Target, a Flavobacteriaceae protein containing an outer membrane beta-barrel domain: MGAQTNEPLLANRLYADGHSYPDFLFGEKHAWLLIGYSITGSTAVEIQAFYDKYVMEERLRVPLTVKQYFGSKWYVFSGVEYDFLLTSMENLDAIQQNITKPQIKPRLDYLGGVGYDVQKDFMLDVKVNQQINDSKLHYFGQKTNTGRNSLLTIGGRYKF

Starting design, a 64-residue minibinder: LTIKLLALKISESENSLIITILIQIDIDENIIIFITIKYIELKDKDGEIERFLEFEIEIYFDDN

The predicted pose of the binder on its target:
């Protein structure tokens, strides 16, 4: 596992972070990478990559966002996200039977939200994803196929 | 309304421990809620342990 803080890589404006979570019990693997550029002390552009390998499928999500702080704690962000289906059990079954299945087009979402840095090691956010293209790919992480095109997420992280 | 415990997983490796609770709540045919709670321990190359508690509440719905 490689972990980095948001230290500048070049010219004190570029920053990066990342980590991974192997799950050997079920063959799941999860990784996250962030690269950001500070336009000002309160405004940044970020690109992220979320790699998630589950038993049934393998996904890559790539959000590109602009983040704006108001003060030291409140921020808003907005952008777009591509969600790719890399491998699925249906694709593996088709290869095994020499059947070609159509590849599912990546989903494109508009995303936006607000976050609050409660303290140095505790943050909360609310995010909305809205599908904007005609992809048939369902939202990643759904434990059942829902067919829905909108997602509201409330999240938090606490480091202790 | 249906409430299901989908997962209670413990995943351990040389450098990580992850405990996951996943709950699904089916409100109706248009709205499904997933609740995920994760406890994460990550050990870096220096032997230092980072500990995280993460939660997500995901609400899937059709847009009007």
């Amino acid at each position: 596992m490689g972990a980095q803080t948001n230290e500048p890589l070049l010219a004190n404006r570029l920053y990066a972070d990342g980590h991974s979570y192997p799950d050997f019990l079920f063959g799941e693997k999860h990784a996250w990478l962030l690269i950001g550029y500070s336009i000002t002390g309160s405004t940044a552009v970020e690109i992220q990559a979320f790699y998630d390998k589950y038993v049934m499928e393998e996904r890559l999500r790539v959000p590109l966002t602009v983040k704006q702080y108001f003060g030291s704690k409140w921020y808003v962000f907005s952008g777009v996200e591509y969600d790719f289906l890399l491998t699925s059990m249906e694709n593996l079954d088709a290869i095994q039977q020499n059947i070609t299945k159509p590849q599912i087009k990546p989903r494109l979402d508009y995303l936006g939200g607000v976050g609050y840095d409660v303290q140095k090691d505790f943050m909360l956010d609310v995010k909305v994803n809205q599908q904007i293209n005609d992809s048939k790919l369902h939202y990643f992480g759904q434990k059942t196929n829902t067919g829905r095109n909108s997602l509201l997420t409330i999240g938090g992280r606490y480091k202790f | 309304l249906t409430i299901k415990l989908l997962a209670l997983k413990i995943s351990e490796s040389e450098n990580s421990l992850i405990i996951t609770i996943l709950i699904q709540i089916d409100i109706d045919e248009n709205i499904i809620i997933f609740i995920t709670i994760k406890y994460i321990e990550l050990k870096d190359k220096d032997g230092e342990i980072e500990r995280f508690l993460e939660f997500e509440i995901e609400i899937y719905f059709d847009d009007n």

The site centered on the target strand from S150 to F160. The binder's fourth strand lay alongside it, making backbone hydrogen bonds through residues 51, 53, 55, 57, 59 and 61, while other binder residues reached the target around Y21, E28 and R148. All structures and binding effects described here were computed, not measured.

The first mutant carried F52I, and its predicted effect was favorable for binding. On the binder's fourth strand, F52 had rested against target R157 and K159, whereas isoleucine kept only K159. Its branched side chain may have suited a strand better, but the contacts alone did not explain the gain. This mutant became the parent sequence.

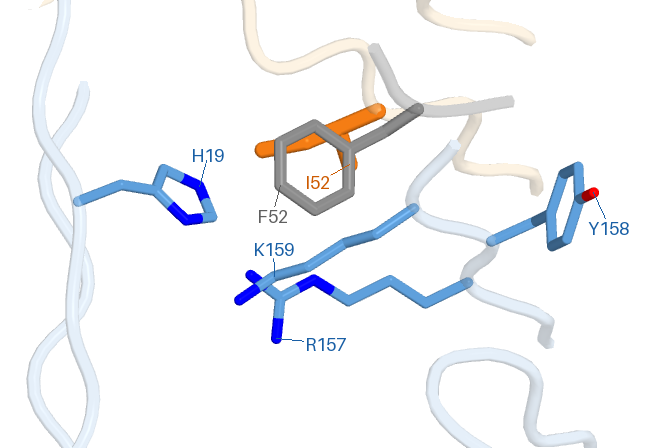
F52I beside target H19, R157, Y158 and K159, with the old side chain in gray, the new one in orange and target residues in blue. The close-ups each come from a single predicted structure, whose polar contacts are dashed; the text follows the consensus of the predictions, so the two can differ.

The expected effect on affinity of I49F with I59L was essentially none. I49 had only grazed target F160, and phenylalanine found no lasting partner. L59 kept the backbone bond to target L152 but lost the side-chain packing, while binder D63 gained a hydrogen bond to target N149. Neither edit was kept.

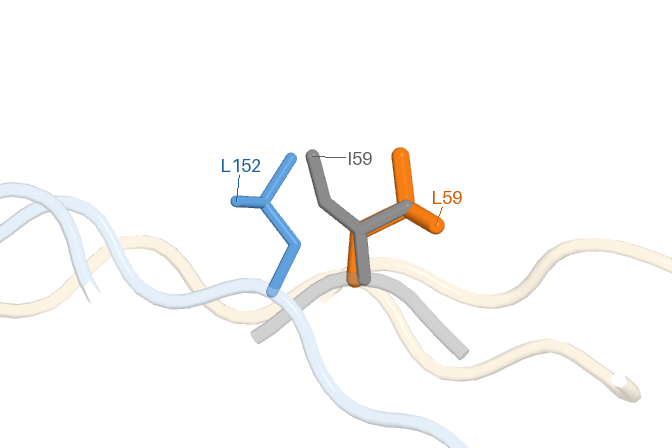
I59L beside target L152.

For this binder, F61E was predicted to hinder binding. At the end of the paired strand, glutamate retained the backbone bond to target S150 but no longer lay against that residue as the ring had. A charged group was probably a poor substitute for that nonpolar cover, and the edit was dropped.

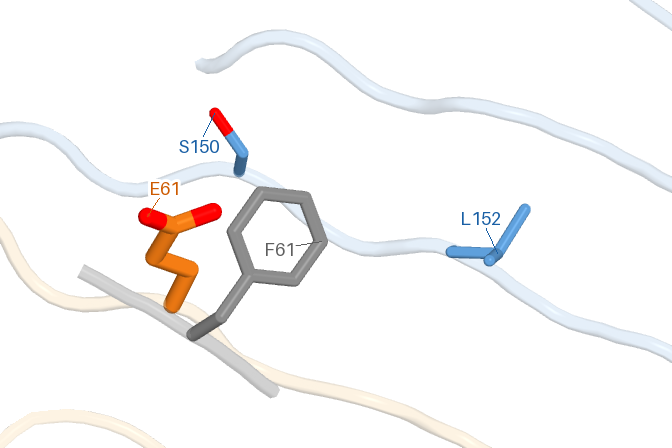
F61E near target S150 and L152.

E54G with E58F probably impaired binding, according to the prediction. Glycine gave up the salt bridge and packing with target R157, and the binder's K9 lost its bridge to target E28. F58 added target Y139 to its existing neighbors, L151 and T153. The lost bridges and glycine's flexibility may have outweighed that addition, though the edits were not separated. Both were discarded.

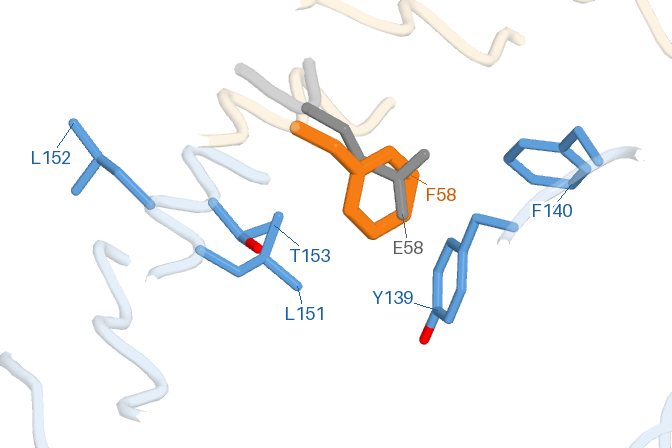
E58F among target Y139, F140, L151, L152 and T153.

The mutant with S13A and E54M was modelled as neutral for binding and was not adopted. Binder residue 13, on the first strand, touched target F24 either way. Methionine lost the salt bridge to target R157 but still lay against it, suggesting that a long, flexible side chain could partly stand in for the charge.

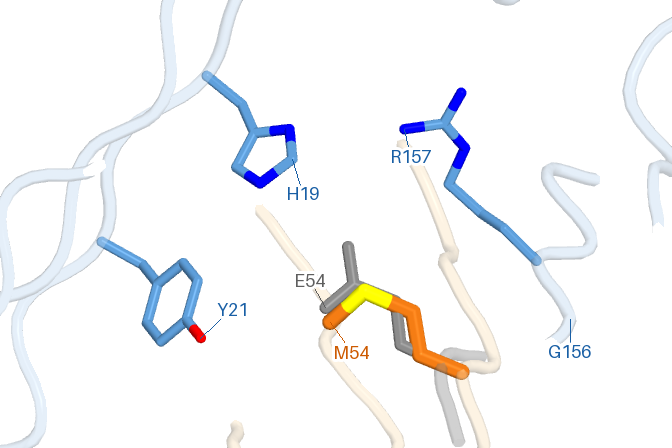
E54M near target H19, Y21, G156 and R157.

The computed effect on affinity of I52K with F61E was strongly detrimental. K52 gained a hydrogen bond to target H19, but placed a positive charge against target K159. E61 lost both its packing and its backbone pairing with target S150, bonding to R148 instead. F61E had been unfavorable alone, so the lysine plausibly compounded the damage. The parent sequence stood.

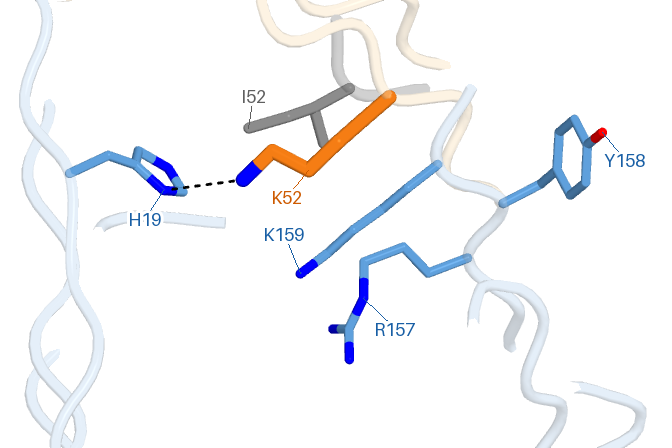
I52K beside target H19, R157, Y158 and K159.

F55L with E56M was predicted to hinder binding and was set aside. The binder's F55 ring had covered target L124, I154, G155 and G156, where the glycines left room for a broad side chain. Leucine kept only the backbone bond to G156. Residue 56 touched target T153 before and after, making the lost ring the likelier cause.

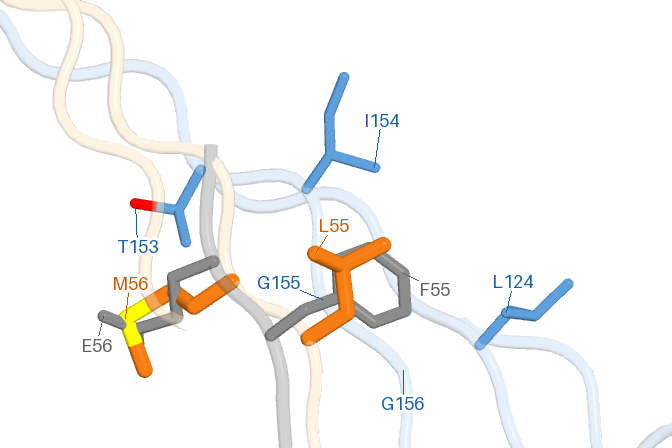
F55L and E56M near target L124 and I154 through G156, together with T153.

F55H probably impaired binding too, by the computed result. Histidine still covered target G155 and G156 and held the backbone bond, but lost L124 and I154. A smaller, more polar ring apparently served this hydrophobic patch less well, so phenylalanine stayed.

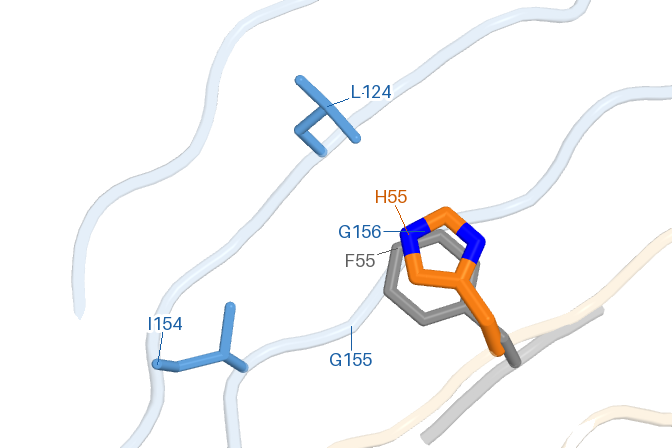
F55H against target L124, I154, G155 and G156.

For I40A with R51K, the predicted effect was favorable for binding. On the binder's third strand, I40 had no consistent contact in the parent sequence, while alanine settled against target Y21. K51 preserved arginine's backbone bond and packing with target F160. Binder L6, L22 and F34 also gained contacts with target F140, Y54 and Y139, respectively. Less bulk may have allowed a closer fit, although neither edit could be credited alone. This mutant became the parent sequence.

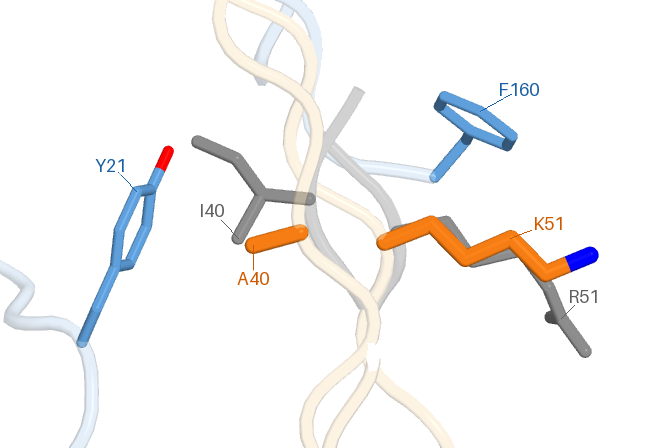
R51K and I40A with target Y21 and F160.

The expected effect on affinity of K38L was detrimental. From the binder's third strand, K38 had formed a salt bridge with target D52 and hydrogen bonds with target H30 and Y54. Leucine touched target Y21 and H30 but could make none of those polar bonds, which probably explained the loss. Lysine was retained.

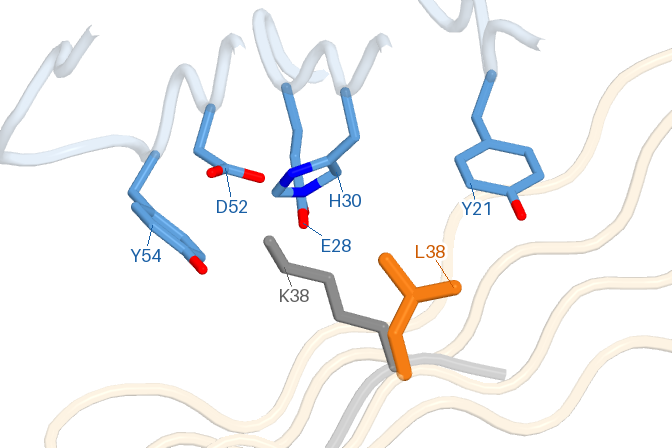
K38L among target Y21, E28, H30, D52 and Y54.

I57W with D63Y was predicted to hinder binding severely. Tryptophan added packing to the backbone bond with target I154. In the binder's terminal loop, Y63 exchanged backbone pairing with target R148 for contacts with Q130 and N149. The binder shifted and lost the contacts gained by its L6, L22 and F34, so the added bulk may have disturbed the wider fit. Neither edit was kept.

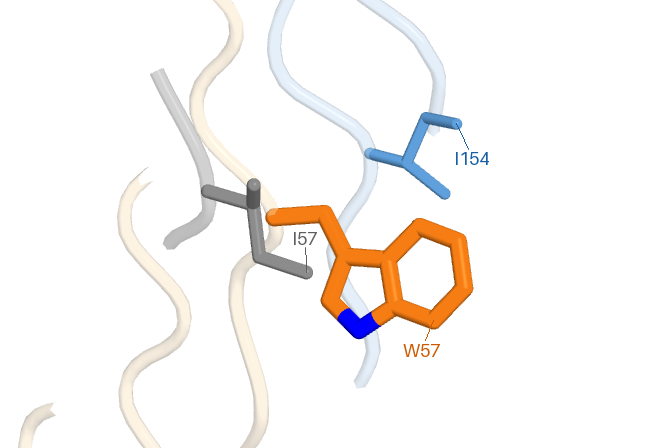
I57W beside target I154.

L53M probably made no difference to predicted binding. Both residues held target Y158 through the backbone alone, which likely explained the tolerance, although some contacts elsewhere rearranged. The parent sequence was unchanged.

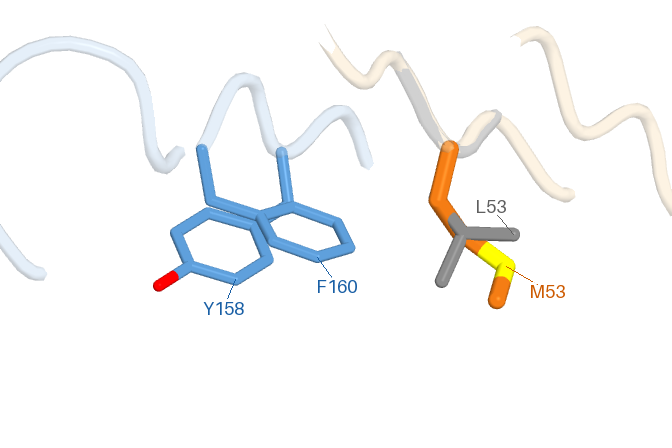
L53M near target Y158 and F160.

F34V was computed to be neutral for binding and was not carried forward. The ring on the binder's third strand had touched target Y139, F140 and Q142, whereas valine made no sustained contact. Binder K9 gained a salt bridge to target D23. The ring's loop contacts thus appeared dispensable.

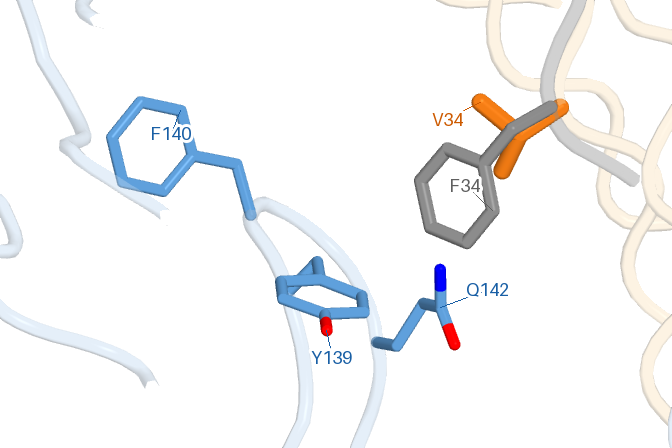
F34V near target Y139, F140 and Q142.

The modelled effect on affinity of E54F was detrimental. In this parent sequence, binder E54 hydrogen-bonded to target H19 and H30 as well as bridging to R157. Phenylalanine merely brushed target G156, and binder K38 lost its hold on target Y54. Unlike the earlier methionine, the rigid ring did not lie along R157, apparently leaving nothing to offset the missing polar bonds. The edit was dropped.

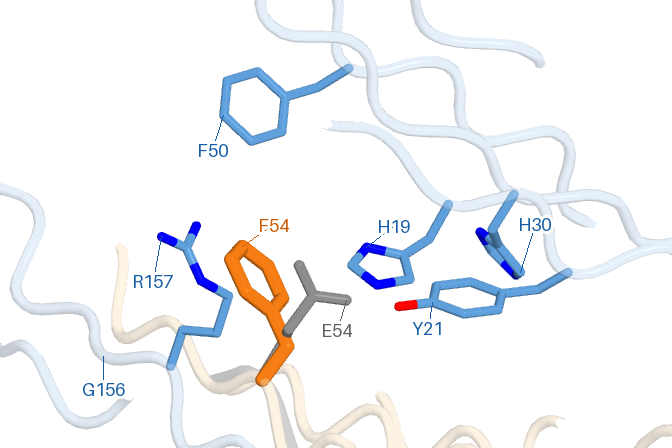
E54F among target H19, Y21, H30, F50, G156 and R157.

For this binder, I18V with Y60Q was expected to be binding-neutral. On the second strand, V18 kept target Y21 and added P22. Q60 retained tyrosine's contacts with target Y139 and L151 and bonded to the backbone of F140, while binder L6 and F34 each lost a contact. Gains and losses seemed to balance, and neither edit was adopted.

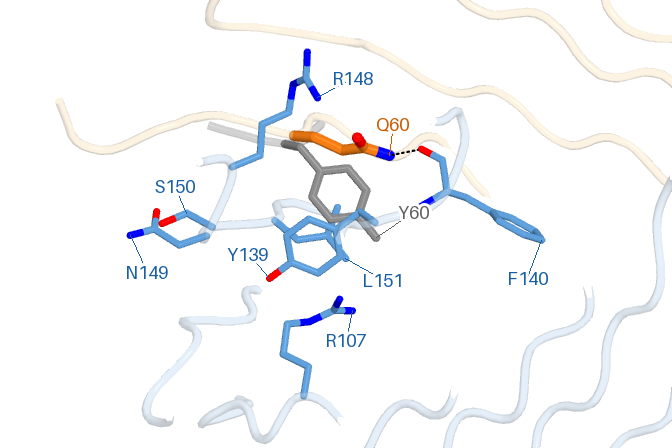
Y60Q near target Y139, F140, R148 and L151.

E54K probably impaired binding greatly, the prediction indicated. Reversing the charge removed the bridge to target R157 and the hydrogen bonds to H19 and H30. Lysine made only glancing contact, and the binder shifted, plausibly through repulsion from R157. Glutamate stayed.

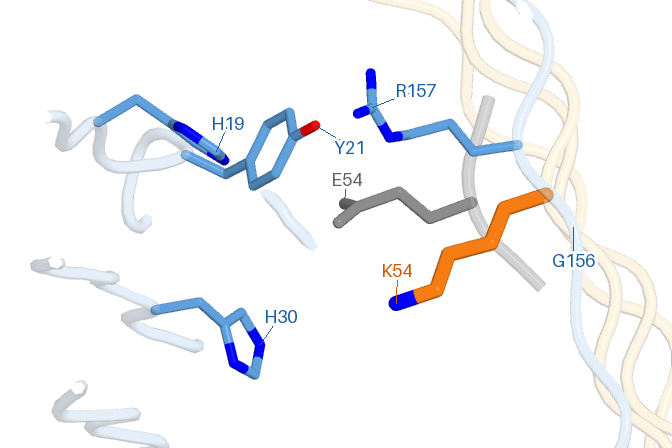
E54K near target H19, Y21, H30, G156 and R157.

For F55M with I59N, the predicted effect was strongly unfavorable for binding. Both backbone bonds survived, but M55 lost the ring's packing on target L124 and I154 through G156, and N59 lost target L152. Giving up that L152 contact had been tolerated in the I59L mutant, so the missing ring, perhaps with asparagine's polarity, was the likelier cause. Both edits were discarded.

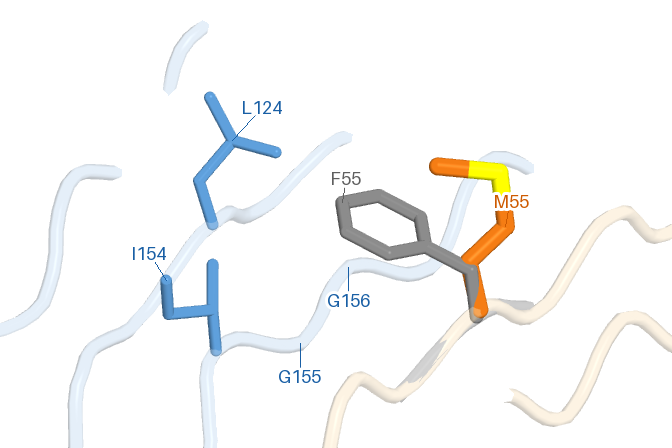
F55M against target L124, I154, G155 and G156.

The computed effect on affinity of F34H was sharply detrimental. Histidine left target Y139, F140 and Q142 to touch G141 and bond to its backbone, while binder L6, L22 and K38 lost contacts. Since valine had been tolerated, losing the phenyl ring could not be the whole reason. A polar group may have upset the loop fit or the binder's own packing. The edit was not kept.

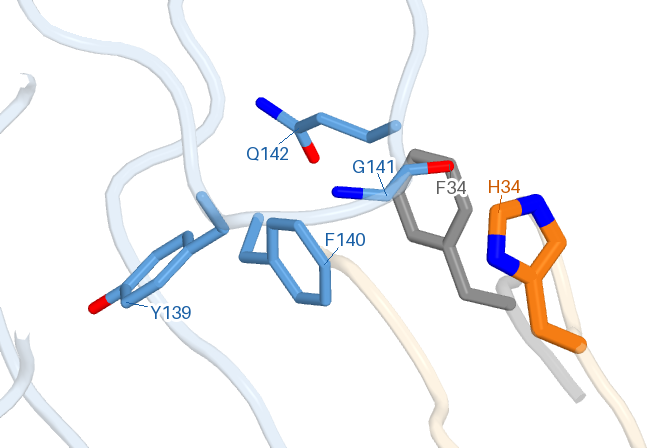
F34H beside target Y139, F140, G141 and Q142.

Y39F with E56K was predicted to help binding. On the binder's third strand, Y39 had rested on target F160, while F39 only skimmed F160 and Y21. K56 kept target T153 but replaced a salt bridge to target R61 with a nearby like charge. These local changes did not explain the gain. Elsewhere, binder A7 met target Y54, binder K9 bridged to target D23 and binder Y60 bonded to target R59, although binder K38 lost its hydrogen bonds. The edits were carried forward together, with their separate contributions unknown.

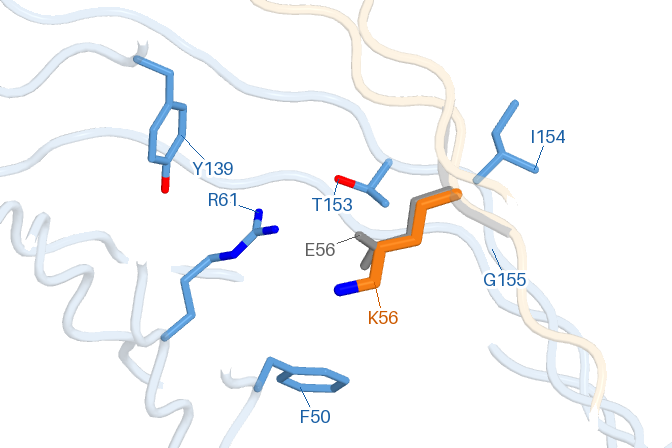
E56K near target F50, R61, Y139 and T153.

That mutant was the best design overall, combining Y39F, I40A, R51K, F52I and E56K. It was predicted to bind far better than the starting design, with a confidently modelled interface.

Final sequence: LTIKLLALKISESENSLIITILIQIDIDENIIIFITIKFAELKDKDGEIEKILEFKIEIYFDDN

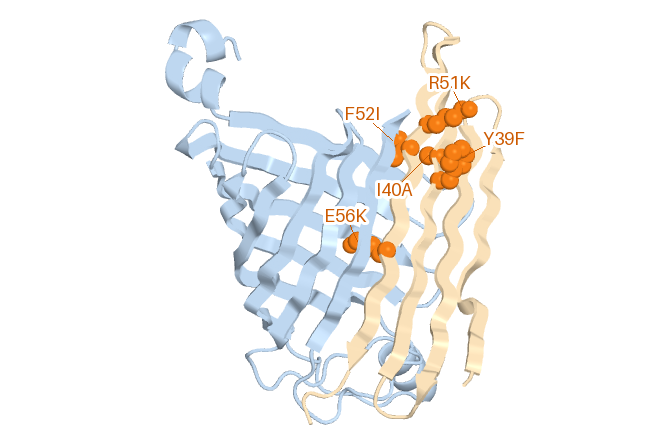
The final complex, with the target in pale blue, the binder in pale orange and side chains that differ from the start as orange spheres.

The predictions favored a binder strand paired along target S150 to F160, with phenylalanine at binder position 55 over the glycine-lined hydrophobic patch and another at 61 against target S150. They favored glutamate at binder 54 facing target R157, lysine at binder 38 facing target D52, and isoleucine at binder 52 beside target K159. A40 with K51, and F39 with K56, were supported only as pairs. Binder 34 tolerated a smaller nonpolar side chain, and binder 53 accepted methionine.

The predictions disfavored a positive charge or a phenyl ring at binder 54, leucine at 38, histidine at 34, glutamate at 61 and every tested replacement of F55. Mutants containing lysine at binder 52, asparagine at 59, or added bulk at both 57 and 63 also fared badly, though those edits were never isolated.